A binder for this site must cover leucine- and phenylalanine-rich surfaces while accommodating the charged side chains and exposed backbone around them. The target is a DUF721 domain-containing protein from Caldimicrobium thiodismutans. All structures and outcomes here are a model's predictions, unverified by measurement.

Target sequence: MESLKNISNSLKLPPRIKESLRLFKFLKENWTKIMENEAKDTKPLNFEEGVLVIGVSDHYILQKLSSHYLTILERLRTYYPEKESFPVKTLKFVFYPSWETKDETSRIKHILLSKETLEELKLQCRNLSDPELKEAFLKLFQRLSL

Starting binder: MSEEEFRKFVEELLEEASPIFEEMLEIVSSLKDKEEIQRAKGILERMVSAVIEENAKNVHEFPEVYERMFERLEKLAGRVLKEMEKKLAQ

The binder has three helices. Each candidate makes swaps in the reference, the best binder so far, which is initially the starting design.

## Candidate 1

It seems that isoleucine 43 to threonine, leucine 44 to tyrosine, proline 63 to lysine and glutamate 85 to alanine are together unfavorable to predicted binding. In helix 2, the binder's Ile43 lies against the target's Gln124, Cys125, Leu128, Phe137 and Phe141. The smaller, more polar threonine keeps only Phe137. That loss is a plausible cause, though the swaps are not tested separately.

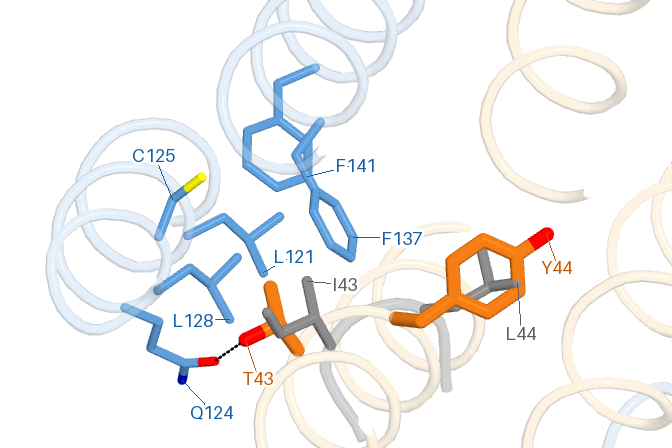
Isoleucine 43 to threonine and leucine 44 to tyrosine near the target's Leu128, Phe137 and Phe141, with old side chains gray, new ones orange and target residues blue. The close-ups each come from a single predicted structure, whose polar contacts are dashed; the description keeps to bonds found in a majority of the models.

## Candidate 2

In the variant combining phenylalanine 9 to tyrosine, glutamate 36 to aspartate, glutamate 45 to isoleucine and glutamate 64 to aspartate, predicted recognition of the target is improved. The binder's Tyr9 adds hydrogen bonds to the target backbone at His110 and Leu146. Its Asp36 retains backbone bonds to the target's Ser129 and Asp130, while its Ile45 touches the target's Ser10 without the former hydrogen bond. The binder's Asp64 still pairs with the target's Lys28 and no longer crowds the like-charged Glu29. No swap can be credited alone, and all four enter the new reference.

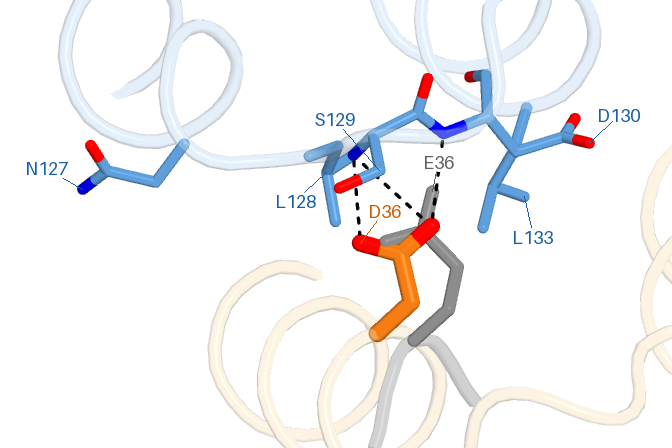
Glutamate 36 to aspartate beside the target's Leu128, Ser129 and Asp130.

## Candidate 3

Introduced together, glutamate 16 to asparagine, methionine 47 to glutamine, proline 63 to valine and aspartate 64 to asparagine do not appreciably alter predicted binding. Salt bridges to the target's Arg143 and Lys28 disappear. The binder's Gln47 keeps much of methionine's packing and bonds to the target's Leu140 backbone, perhaps offsetting the losses. The reference stands.

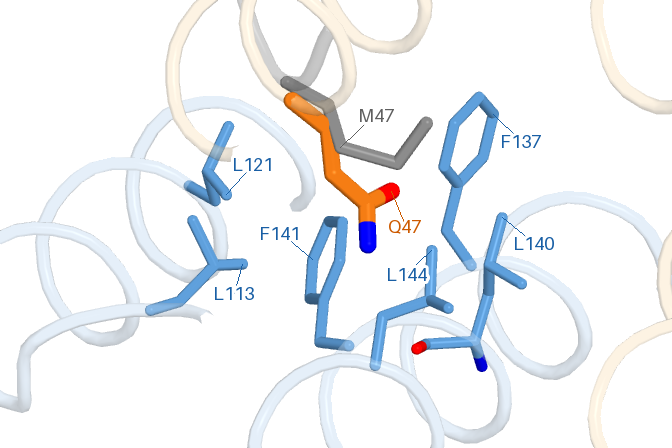
Methionine 47 to glutamine among the target's Leu121, Leu140 and Phe141.

## Candidate 4

Here is the call for methionine 1 to proline: predicted binding is flat. Either residue at the binder's tip only grazes the target's His110, so little seems to be at stake.

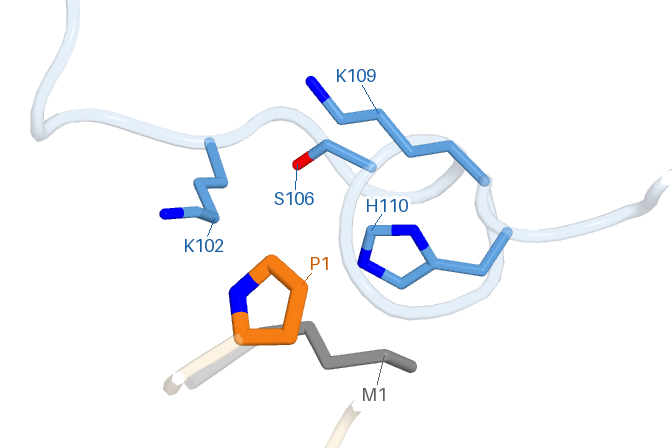
Methionine 1 to proline near the target's Ser106 and His110.

## Candidate 5

After glutamate 12 to alanine, the binder is expected to bind as before. This helix 1 glutamate merely brushes the target's Arg143, and alanine makes no lasting contact.

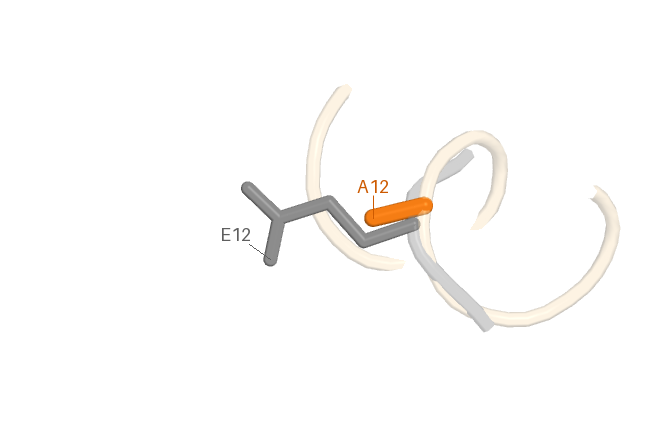
Glutamate 12 to alanine, with no target residue close enough to draw.

## Candidate 6

Glutamate 3 to leucine, glutamate 23 to asparagine, histidine 60 to phenylalanine and glutamate 85 to arginine jointly seem unfavorable to predicted binding. The binder's Glu3 and Asp64 bridges to the target's Lys28 vanish, as does its Glu23 bridge to Lys139. Its Phe60 still packs against the target's Phe24 and Leu45, but without histidine's backbone bond. The lost charge pairs may explain the decline.

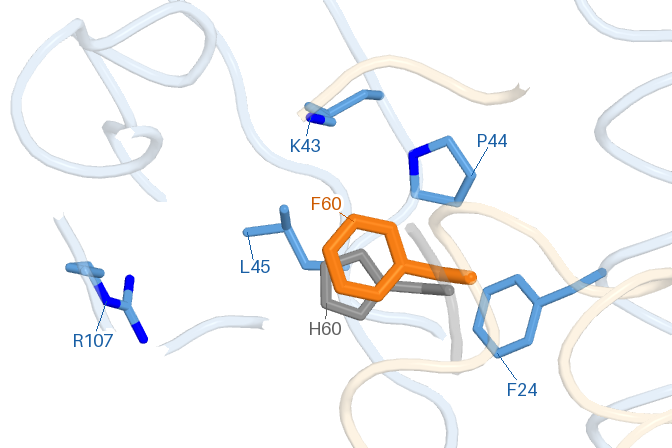
Histidine 60 to phenylalanine beside the target's Phe24, Pro44 and Leu45.

## Candidate 7

In the alanine 77 to tyrosine variant, modelled recognition is poorer than in the reference. Alanine in helix 3 scarcely reaches the target's Leu11, whereas tyrosine packs against it and bonds to its backbone. These gains do not explain the result; the large ring may be awkward to accommodate.

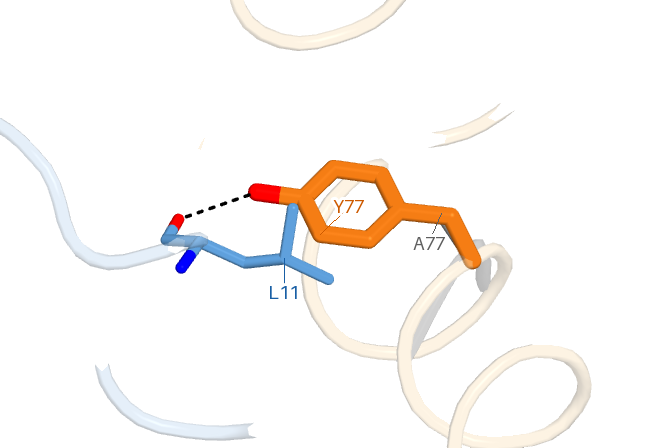
Alanine 77 to tyrosine next to the target's Leu11.

## Candidate 8

Placed in the reference, phenylalanine 70 to valine does not shift predicted binding. This helix 3 position keeps the target's Leu13 and exchanges Leu21 for Leu4, suggesting that a smaller nonpolar group suffices.

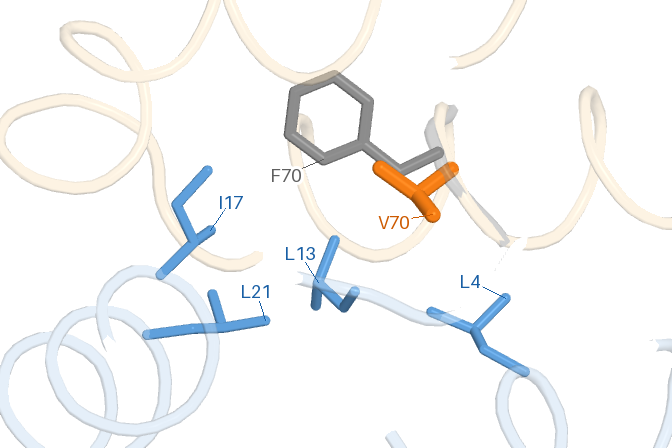
Phenylalanine 70 to valine among the target's Leu4, Leu13 and Leu21.

## Candidate 9

For phenylalanine 6 to tryptophan, the computed verdict is no real change. Both rings rest on the target's His110 from helix 1, and the larger finds no new partner.

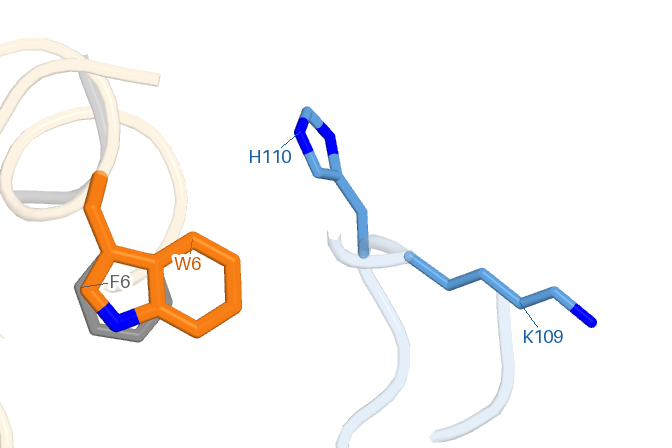
Phenylalanine 6 to tryptophan beside the target's Lys109 and His110.

## Candidate 10

After glutamate 85 to valine, predicted affinity stays about the same. Near the end of helix 3, a glancing contact with the target's Ser8 becomes nonpolar packing on Ile7, apparently too peripheral to matter.

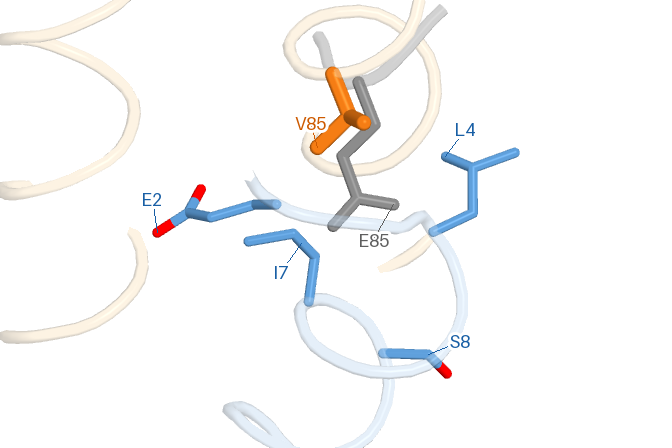
Glutamate 85 to valine near the target's Ile7 and Ser8.

## Candidate 11

Glutamate 54 to leucine seems inconsequential for predicted binding. Helix 2 gives up hydrogen bonds to the target's Ser114 and Thr117, and the binder's Asn55 loses its backbone bond. Leucine's packing against the target's Leu112 and Leu113 may compensate.

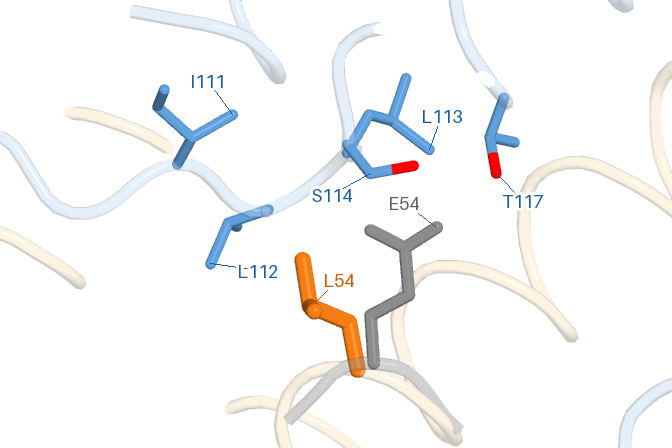
Glutamate 54 to leucine beside the target's Leu112, Leu113, Ser114 and Thr117.

## Candidate 12

With isoleucine 27 to phenylalanine, arginine 46 to lysine, glutamate 61 to threonine and leucine 81 to methionine, modelled recognition roughly equals that of the reference. The binder's Phe27 additionally reaches the target's Ala136, and its Lys46 preserves the bridge to Glu120. Its Thr61 trades a bridge to the target's Arg107 for packing on Ile108. Most of the chemistry is conserved.

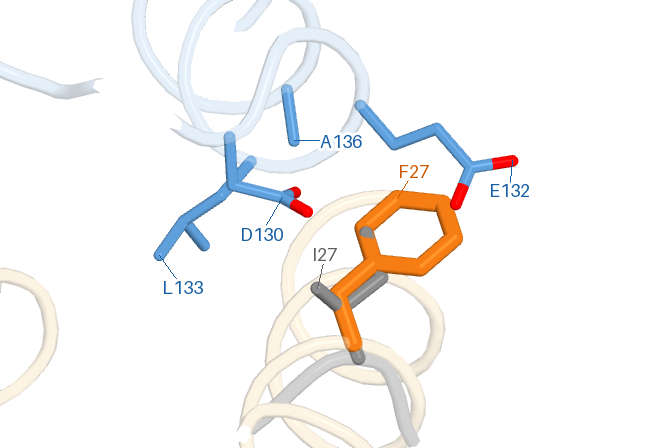
Isoleucine 27 to phenylalanine near the target's Glu132, Leu133 and Ala136.

## Candidate 13

Introduced together, leucine 13 to aspartate, lysine 41 to alanine, isoleucine 43 to histidine and glutamate 53 to leucine impair predicted binding. The binder's Asp13 largely abandons leucine's packing on the target's Leu112, Arg143 and Leu144. Its His43 gains hydrogen bonds but loses the target's Phe141, and bridges to the target's Arg16 and Glu120 break. Polar groups on nonpolar surfaces are a likely, though unisolated, cause.

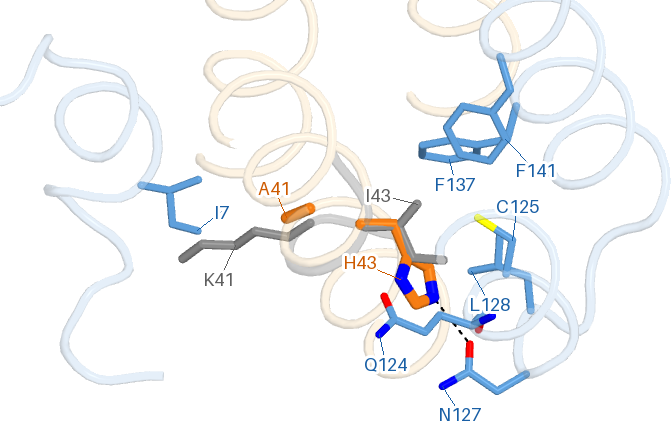
Isoleucine 43 to histidine and lysine 41 to alanine, with the target's Ile7, Gln124, Phe137 and Phe141.

## Candidate 14

Here is the call for phenylalanine 6 to tyrosine, alanine 56 to serine, asparagine 58 to aspartate and glutamate 85 to serine: predicted binding is down. The binder's ring at position 6 moves from the target's His110 to Lys109, and its Tyr9 loses the Leu146 bond. Its Ser56 also sets a hydroxyl by the target's nonpolar Ile17. Any of these could contribute.

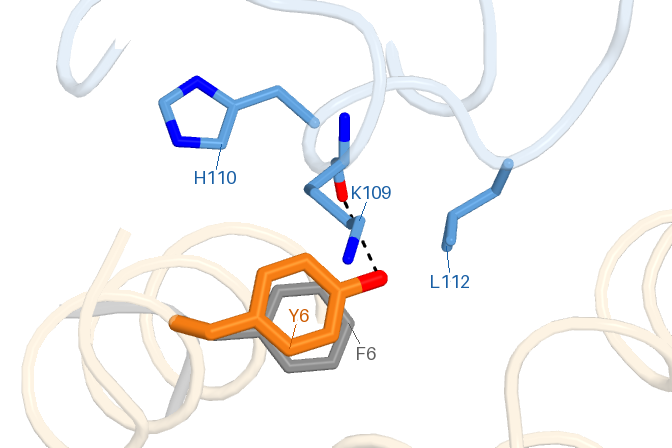
Phenylalanine 6 to tyrosine near the target's Lys109 and His110.

## Candidate 15

After tyrosine 66 to serine, the binder is expected to hold about as tightly. Helix 3 loses a hydrogen bond to the target's His110, which appears dispensable, while the binder's His60 shifts from the target's Leu45 to Asn46.

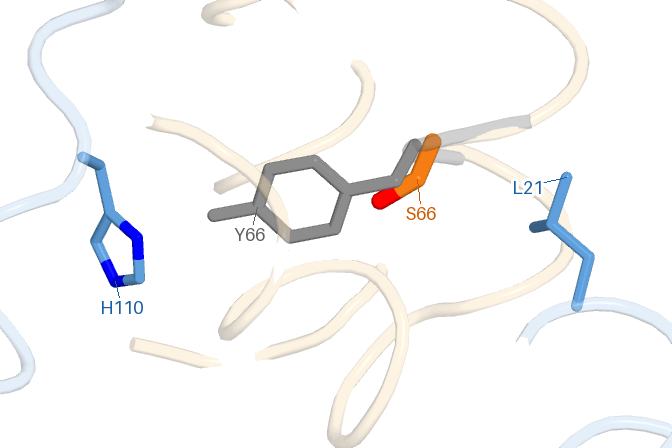
Tyrosine 66 to serine near the target's Leu21 and His110.

## Candidate 16

It seems that histidine 60 to proline is favorable to predicted binding. Proline keeps the packing on the target's Phe24 and Leu45 but forfeits the hydrogen bond to the Leu45 backbone, while the binder's Phe62 gains contact with the target's His110. The rigid ring may help set the turn at the end of helix 2. This swap joins the reference.

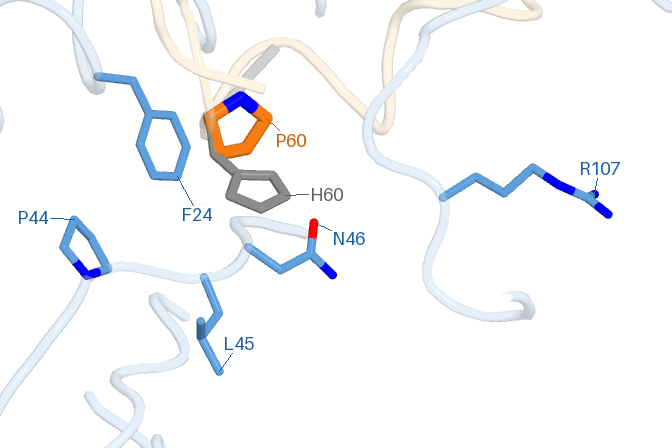
Histidine 60 to proline against the target's Phe24 and Leu45.

## What the predictions favor

The best design combines the swaps of candidates 2 and 16. It is predicted to bind far better than the start, with a confidently modelled interface.

Final binder: MSEEEFRKYVEELLEEASPIFEEMLEIVSSLKDKEDIQRAKGILIRMVSAVIEENAKNVPEFPDVYERMFERLEKLAGRVLKEMEKKLAQ

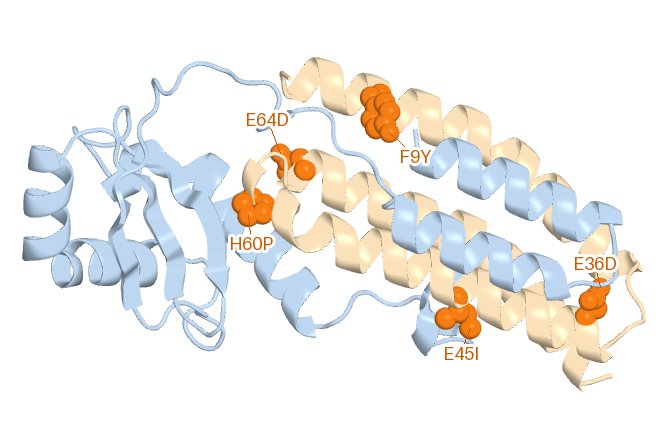
The final complex, with the target pale blue, the binder pale orange and side chains that differ from the start as orange spheres.

The predictions favor a nonpolar core, with the binder's Leu13, Ile20, Met24, Ile43 and Met47 covering the target's Leu112, Phe137, Leu140, Phe141 and Leu144. Around it, the binder's Tyr9 and Asp36 bond to exposed backbone, and its acidic residues 3, 23, 53 and 64 meet the target's basic side chains, although not every salt bridge seems essential. The clearest single preference is proline at binder position 60, against the target's Phe24 and Leu45.

Binder positions 1, 6, 12, 54, 66, 70 and 85 each tolerate the lone swap tried there. The predictions argue against tyrosine at 77 and, less certainly because those swaps come in groups, against polar residues at 13 or 43 and against removing the acids at 3 and 23 together.